# Tracing a minibinder's interface with a YpoC family protein

The target, a YpoC family protein from Bacillales (possibly one domain of it): MIAVNKQLISQIAVDDWYAKWDKLSSQIHEAHATRNGQAGQFMLEGIAHFIDFLCKASEIERYDAQQSYELLPLNSGERLAFVQGNPAQYASYRQLDELYKETKKRCARLRI

The starting binder, a miniprotein of 69 residues: MSEDEERREIRRGLRRIYRLVSASRFSERRKREFVKFVIRTVADELDHSGSIEAARRILYSLLDRVRNR

Predicted starting complex, target first:
């Protein structure tokens, strides 16, 4: 299991990271609601932003789906693989939102 | 594919995922959370799209990920 660096998941760092997702998730929700075809593009940004945070906080260069990470919630490998393979699907948006929320909560626990 | 065929394929896919998860070395909590993840994901897609075909495609995408572990 790859450990998280607890100094890199401060409340300020996590809040800054999550704020971008708040913005992206609003855009993705709107894209699905209006069927404007933009959901996949914003989802790719949200996925990249999630993985970037994982890599920075775990001090690795590259995400490895076969690896276990202290930062990530249960079944994250399967959940993230699904999202990566189906970024334009509504179900993938719902799942990525769950991953963001669970990871934020997990950061709060890990800081203690 | 007909709606009846799509429903049959969903049943088959759900049985396959259940068997693979049951045989895994995951903790009981991890097994339960994974089954919940599968059910919610398929249900969310069905509710949003209204398409049994879309729901079947999502289910089999998940099955491929489980089999490749």
């Amino acid at each position: 299991m790859i450990a998280v660096n607890k100094q890199l998941i401060s409340q300020i760092a996590v809040d800054d990271w999550y704020a971008k997702w708040d913005k992206l998730s609003s855009q993705i929700h709107e894209a699905h609601a209006t069927r404007n075809g933009q959901a996949g593009q914003f989802m790719l940004e949200g996925i990249a932003h999630f993985i970037d945070f994982l890599c920075k906080a775990s001090e690795i260069e590259r995400y490895d789906a076969q690896q276990s990470y202290e930062l990530l919630p249960l079944n994250s490998g399967e959940r993230l693989a699904f999202v990566q393979g189906n970024p334009a699907q509504y179900a993938s948006y719902r799942q990525l939102d769950e991953l963001y929320k669970e990871t934020k909560k997990r950061c709060a626990r890990l800081r203690i | 594919m007909s709606e009846d065929e799509e429903r049959r394929e969903i049943r088959r896919g759900l049985r396959r995922i259940y068997r693979l998860v049951s045989a895994s070395r995951f903790s009981e909590r991890r097994k339960r959370e994974f089954v919940k993840f599968v059910i919610r994901t398929v249900a969310d897609e069905l509710d949003h799209s209204g398409s049994i075909e879309a729901a079947r495609r999502i289910l089999y995408s998940l099955l491929d990920r489980v089999r490749n572990r």

The site combined helical target residues, including Glu78, Arg79, Phe82, Tyr90, Ala91, Arg94 and Gln95, with loop residues such as Leu74, Asn75, Asn86 and Gln89. The binder's second helix ran from the target's Leu74 past Phe82 to Tyr90, while its third helix lay against Ala81, Phe82, Asn86 and Gln89. All structures and outcomes described here were computed from models of the interface, not measured.

## 1. p.Arg29Tyr

With p.Arg29Tyr in its second helix, the binder was predicted to bind more weakly than the starting design. Both arginine and tyrosine rested against target Leu74, and binder Ile58 gained a contact with target Ala91. The contacts do not explain the decline, and the starting design remained the running best.

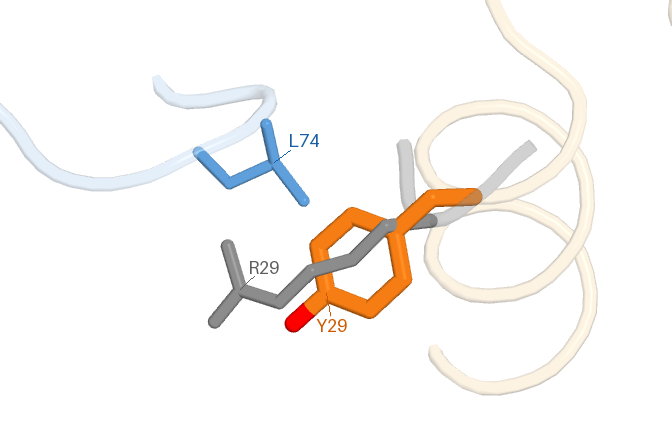
Substitution p.Arg29Tyr beside target Leu74, with the old side chain in gray, the new in orange and the target in blue. These views use one predicted model apiece and draw its polar contacts as dashes; the text goes by what most predictions agree on, which may be fewer bonds.

## 2. p.Leu62Lys

Predicted binding was far weaker with p.Leu62Lys. From the third helix, leucine had lain against the ring of target Phe82; with lysine, the binder could not be placed reliably. A charged amine is costly to shield from water, which probably made it a poor partner for that nonpolar ring. Leu62 was retained.

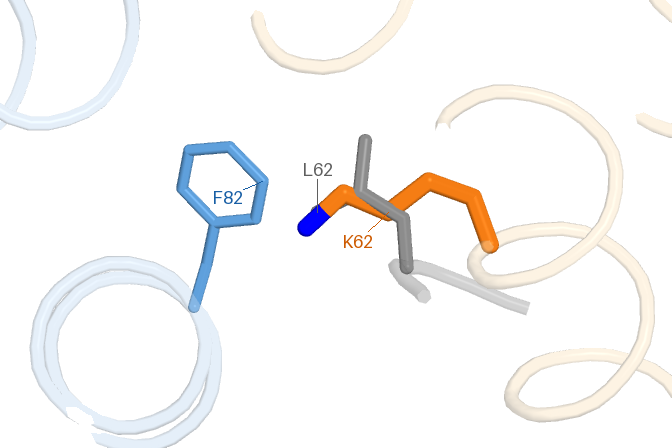
The p.Leu62Lys substitution with target Phe82.

## 3. p.His48Leu

The p.His48Leu design was predicted to bind far more weakly. Histidine, in the second helix, had leaned on target Tyr90, whereas the leucine variant gave no dependable arrangement of the complex. The flat, polar ring may have suited its tyrosine neighbor in a way that a branched hydrocarbon could not. His48 stayed.

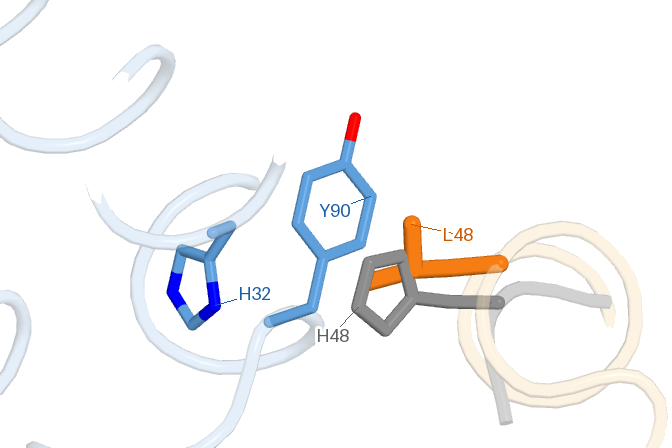
Target His32 and Tyr90 around p.His48Leu.

## 4. p.Glu45Gln

Introducing p.Glu45Gln gave a design predicted to bind far more tightly. Glutamate, in the second helix, had hydrogen-bonded to the backbone of target Ala91. Glutamine kept that bond, nestled against Ala91 and added a hydrogen bond to target Gln89. Elsewhere, binder Arg69 gained a bond to the backbone of target Ala65, and binder Arg65 lost touch with target Ala81.

An amide has nearly the shape of a carboxylate, but it is neutral and can donate hydrogen bonds as well as accept them, a likely advantage here. This design became the running best.

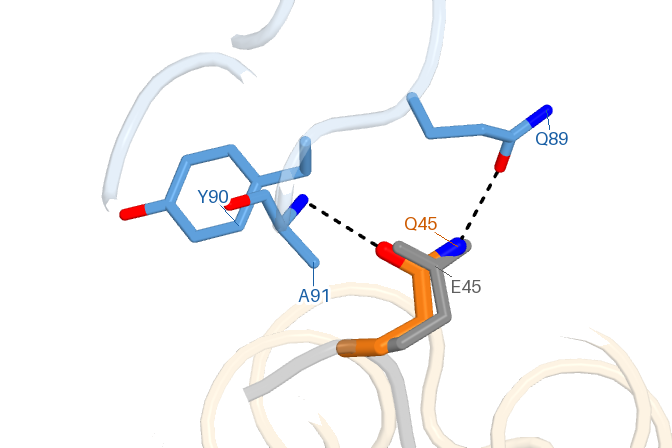
A close view of p.Glu45Gln with target Gln89, Tyr90 and Ala91.

## 5. p.Ile58Trp

The third-helix substitution p.Ile58Trp weakened predicted binding relative to the running best. Isoleucine had touched target Phe82 and Gln89; tryptophan kept only Phe82, and the binder shifted. New contacts formed, including binder Leu62 with target Glu78, but binder Arg30 lost its salt bridge to Glu78 and its packing with Asn75. The bulky ring apparently fitted only at a cost elsewhere, and Ile58 was kept.

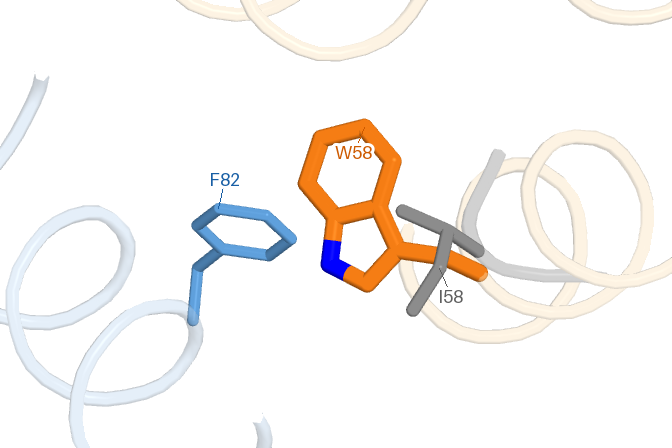
Substitution p.Ile58Trp at target Phe82, with the old binder superimposed on the new pose.

## 6. p.Arg40Met

The design carrying p.Arg40Met was predicted to bind more weakly. Arginine had reached from the second helix to form a salt bridge with target Glu98, while methionine made no lasting contact with the target. Methionine is also long and flexible, so the missing positive charge was the likely cause. Arg40 remained.

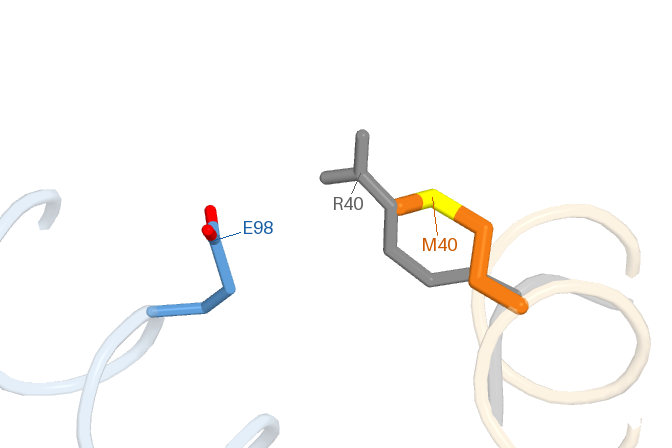
The p.Arg40Met substitution opposite target Glu98.

## 7. p.Gln45Ser

Weaker binding was predicted for p.Gln45Ser. Serine only grazed target Ala91, giving up glutamine's hydrogen bonds to target Gln89 and the Ala91 backbone. Although neutral and polar, it was probably too short to reach those partners, so removing glutamate's charge seemed to be only part of glutamine's advantage. Gln45 was carried forward.

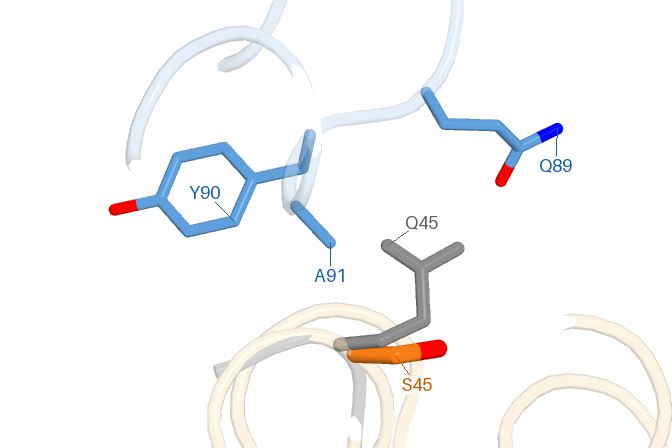
Target Gln89, Tyr90 and Ala91 beside p.Gln45Ser.

## 8. p.Phe37Trp

With p.Phe37Trp, the binder was predicted to bind far more weakly. Phenylalanine, in the second helix, had sat among target Arg79, Phe82 and Gln95. Tryptophan touched all of these and Glu78 too, so the contacts alone do not account for the loss. Its larger ring may have fitted the space awkwardly. The running best was unchanged.

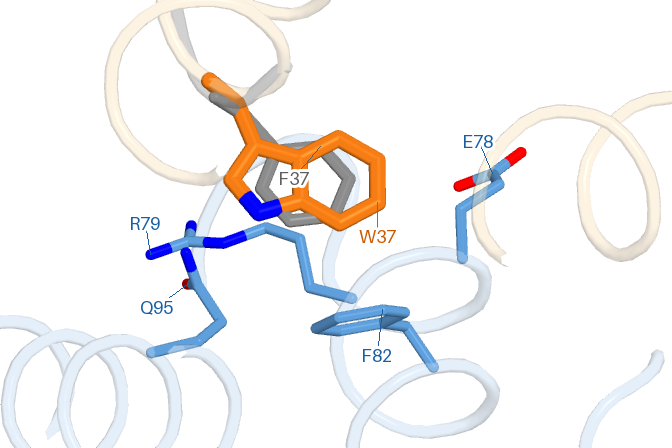
Substitution p.Phe37Trp among target Glu78, Arg79, Phe82 and Gln95.

## 9. p.Phe37Leu

The p.Phe37Leu substitution led to much weaker predicted binding. Phenylalanine's contacts with target Arg79, Phe82 and Gln95 gave way to a complex too uncertain to interpret. Leucine is hydrophobic, but it is smaller and lacks the flat face that aromatic rings offer to arginines, amides and other rings. Either difference could have mattered, and leucine was not adopted.

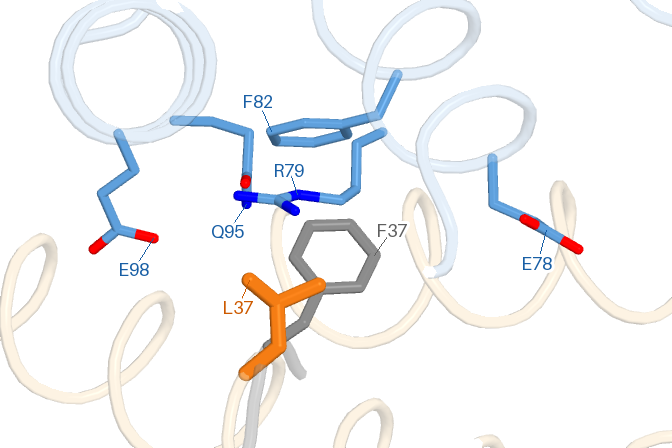
The p.Phe37Leu substitution with target Glu78, Arg79, Phe82, Gln95 and Glu98.

## 10. p.Phe37Ile

For p.Phe37Ile, binding was predicted to be far weaker. No trustworthy placement emerged once isoleucine replaced the ring beside target Arg79, Phe82 and Gln95. Taken with leucine and tryptophan, this suggested that the position needed both an aromatic face and the right size. Phe37 stayed.

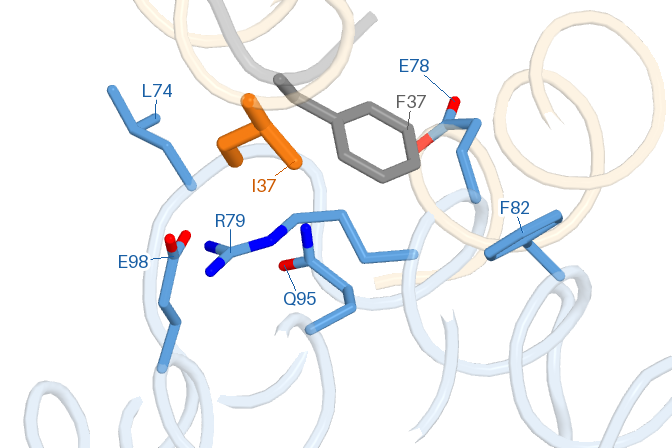
The p.Phe37Ile variant overlaid on the earlier pose, with target Leu74, Glu78, Arg79, Phe82, Gln95 and Glu98.

## 11. p.Arg69Tyr

At the binder's C-terminus, p.Arg69Tyr left predicted binding essentially unchanged. Arginine had touched target Gly77 and Glu78, formed a salt bridge with Glu78 and hydrogen-bonded to the backbone of target Ala65. Tyrosine stayed against Glu78 and bonded to the Gly77 backbone instead. The new bond may have compensated, or a salt bridge from a terminal loop residue may have been worth little. The running best kept Arg69.

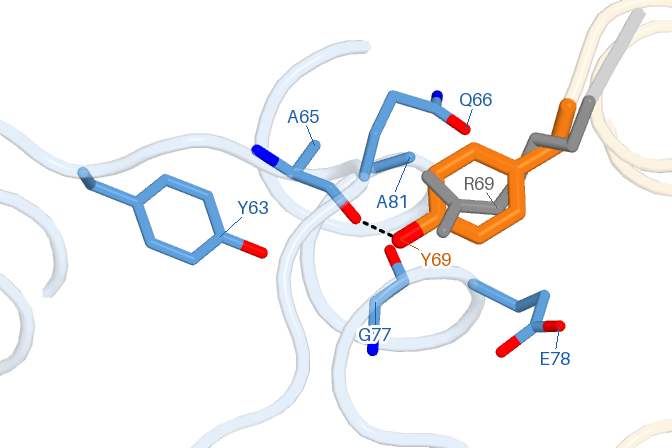
Substitution p.Arg69Tyr near target Tyr63, Ala65, Gln66, Gly77, Glu78 and Ala81.

## 12. p.Ile58Glu

The p.Ile58Glu design was predicted to bind much more weakly. Isoleucine had fitted against target Phe82 and Gln89, but with glutamate the model could not settle on a binding arrangement. Burying a carboxylate beside Phe82 was probably costly. Together with the tryptophan result, this pointed to a nonpolar side chain of moderate size, and Ile58 remained.

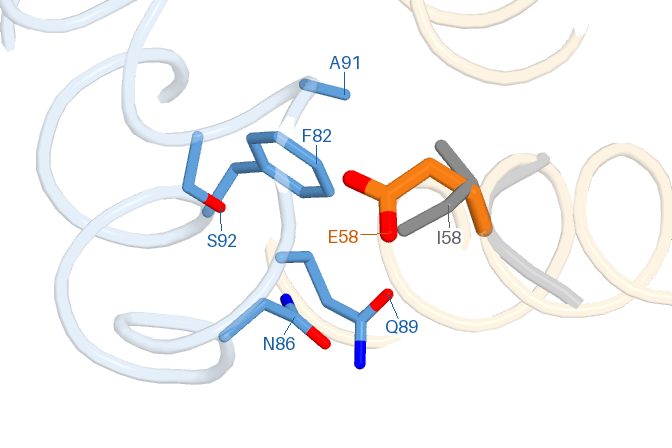
The p.Ile58Glu variant superimposed on the earlier pose, with target Phe82, Asn86, Gln89, Ala91 and Ser92.

## 13. p.Thr41Ala

Tighter binding was predicted for p.Thr41Ala, in the second helix. Alanine lay against target Phe82, as threonine had, and binder Arg65 regained its contact with target Ala81. Removing threonine's branch may have let the surfaces sit together more comfortably, and alanine also favors a helical backbone. This design, with Gln45 and Ala41, became the running best.

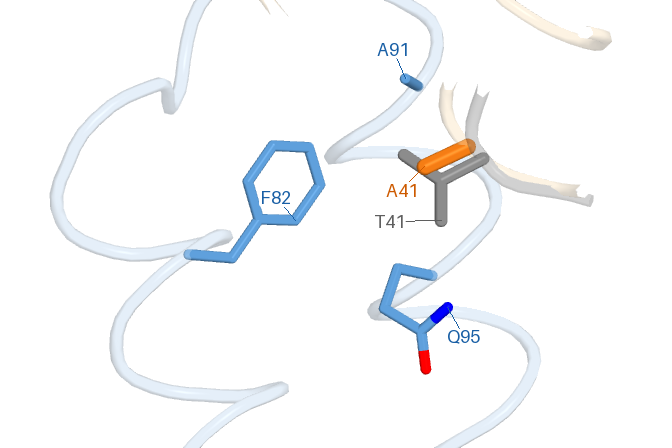
Target Phe82, Ala91 and Gln95 around p.Thr41Ala.

## 14. p.Ser61Met

With p.Ser61Met in the third helix, the design was predicted to bind about as tightly as the running best. Serine's hydrogen bond to target Asn86 was exchanged for methionine's packing against the same residue, while binder Arg65 lost contact with target Ala81. The gain and losses may have roughly balanced. Ser61 was kept.

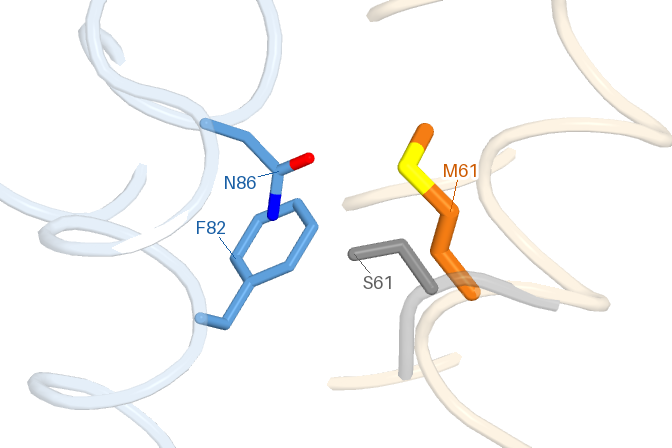
The p.Ser61Met substitution beside target Phe82 and Asn86.

## 15. p.Arg65Ile

The binder with p.Arg65Ile was predicted to bind more tightly. From the third helix, arginine had touched only target Ala81, a contact that came and went between designs. Isoleucine settled against Glu78, Ala81 and Phe82, and binder Asp44 gained a salt bridge with target Arg94.

A compact hydrocarbon probably covered this largely nonpolar patch better than a flexible, charged chain; even Glu78 offers nonpolar carbons along its stem. Ile65 joined Ala41 and Gln45 in the running best.

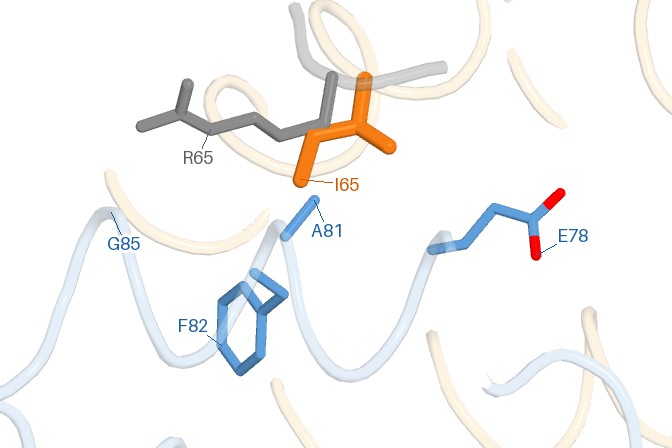
Substitution p.Arg65Ile with target Glu78, Ala81, Phe82 and Gly85.

## 16. p.Ala41Ser

Predicted binding barely changed with p.Ala41Ser. Serine touched target Phe82 just as alanine had. Since a hydroxyl was tolerated, threonine's disadvantage seemed more likely to have come from its extra branching methyl group than from its polarity. The running best retained Ala41.

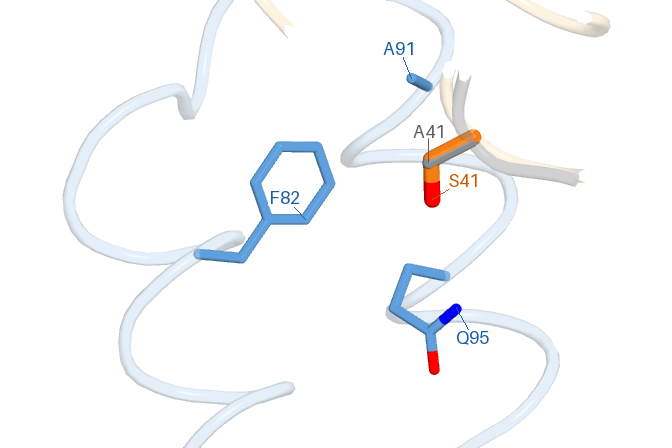
A close view of p.Ala41Ser with target Phe82, Ala91 and Gln95.

## 17. p.Glu33Asp

The second-helix substitution p.Glu33Asp made no appreciable difference to predicted binding. Aspartate preserved glutamate's contact with target Leu74 and added a hydrogen bond to target Asn75. That bond may simply have replaced one to water, bringing little net benefit. Glu33 stayed.

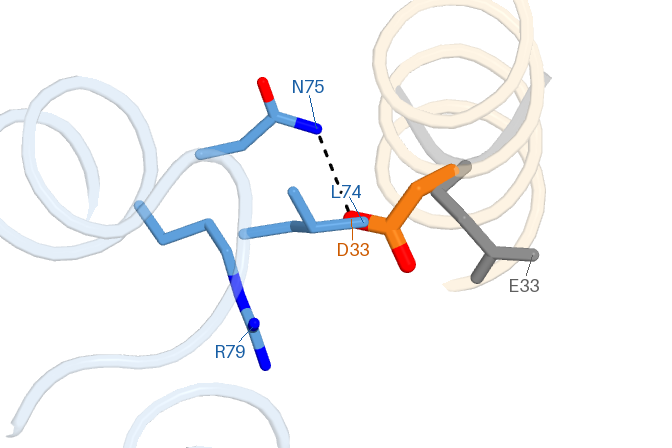
The p.Glu33Asp substitution near target Leu74, Asn75 and Arg79.

## 18. p.Glu33Trp

With p.Glu33Trp, the design was predicted to bind more weakly. Tryptophan extended glutamate's contact with target Leu74 to Asn75 and Arg79, and binder Phe26 reached target Glu78. However, binder Phe34 lost contact with target Asn75, as did binder Gln45's packing against target Ala91. The bulk may have disturbed the fit, or the negative charge shared by glutamate and aspartate may have been useful near Arg79. The substitution was dropped.

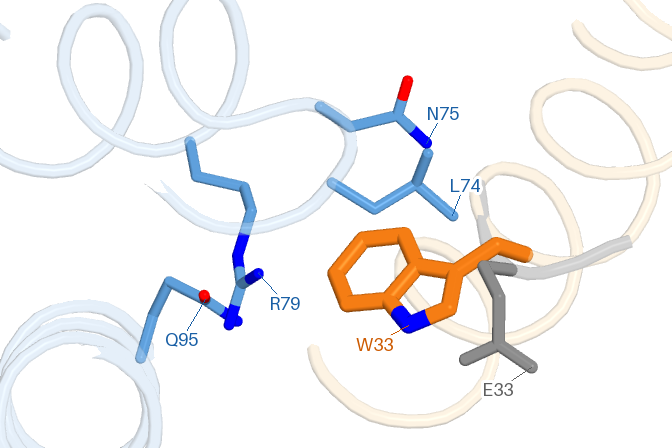
Substitution p.Glu33Trp with target Leu74, Asn75, Arg79 and Gln95.

## 19. p.Leu62Asp

Far weaker binding was predicted for p.Leu62Asp. Replacing the leucine that faced target Phe82 left the binder without a reliable position on the target. Lysine had done the same, which suggested that this spot needed a nonpolar side chain and suited neither sign of charge. Leu62 was retained.

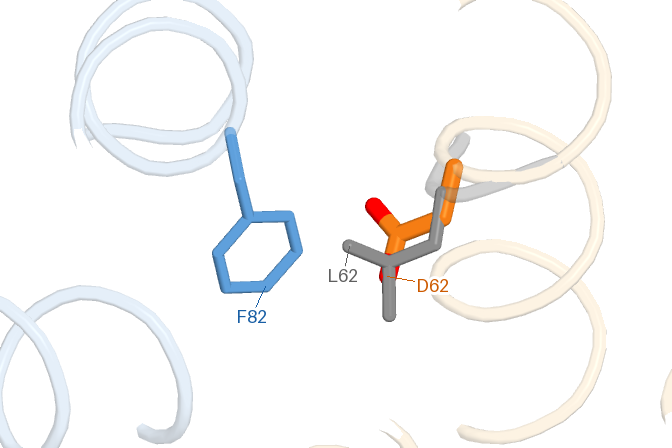
The p.Leu62Asp variant overlaid on the earlier pose, with target Phe82.

## What this target wants from a binder

The best design overall was design 15, carrying p.Thr41Ala/p.Glu45Gln/p.Arg65Ile. Its interface was modelled with confidence, and it was predicted to bind far more tightly than the starting binder.

Its sequence: MSEDEERREIRRGLRRIYRLVSASRFSERRKREFVKFVIRAVADQLDHSGSIEAARRILYSLLDIVRNR

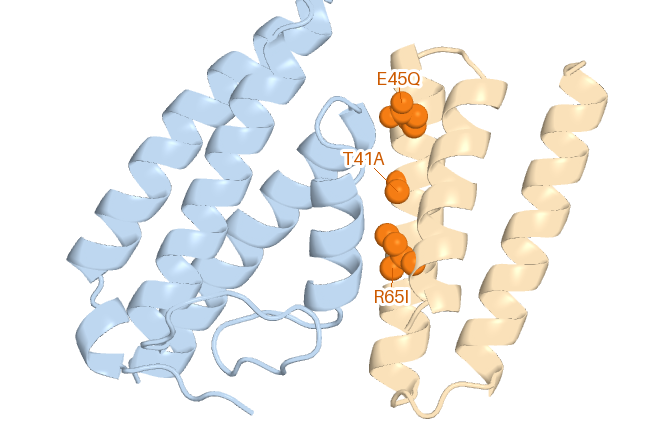
The whole final complex, with the target in pale blue, the binder in pale orange and the side chains that differ from the start as orange spheres.

The predictions favored a close-fitting, nonpolar cluster around target Phe82. On the binder, that meant phenylalanine at 37, also meeting target Arg79 and Gln95; a small residue, alanine or serine, at 41; and medium-sized hydrocarbons at Ile58, Leu62 and Ile65.

Around this cluster, they favored polar side chains matched to their partners: glutamine at binder position 45, reaching target Gln89 and the backbone of Tyr90 and Ala91; histidine at 48, against target Tyr90 and His32; and arginine at 40, which had paired with target Glu98 in earlier designs, although that bridge was not evident in the final model. Binder Arg30 and Asp44 formed salt bridges with target Glu78 and Arg94, respectively, and binder Phe34 lay against target Asn75 and Glu78, but none was tested by substitution. Positions 61 and 69 each tolerated the alternative tried, and 33 accepted either acidic residue.

The predictions argued against charge at binder positions 58 and 62, leucine or isoleucine at 37, leucine at 48, glutamate or serine at 45 and tyrosine at 29. They also disfavored tryptophan at 33, 37 and 58, where extra bulk weakened predicted binding even when it brought new contacts.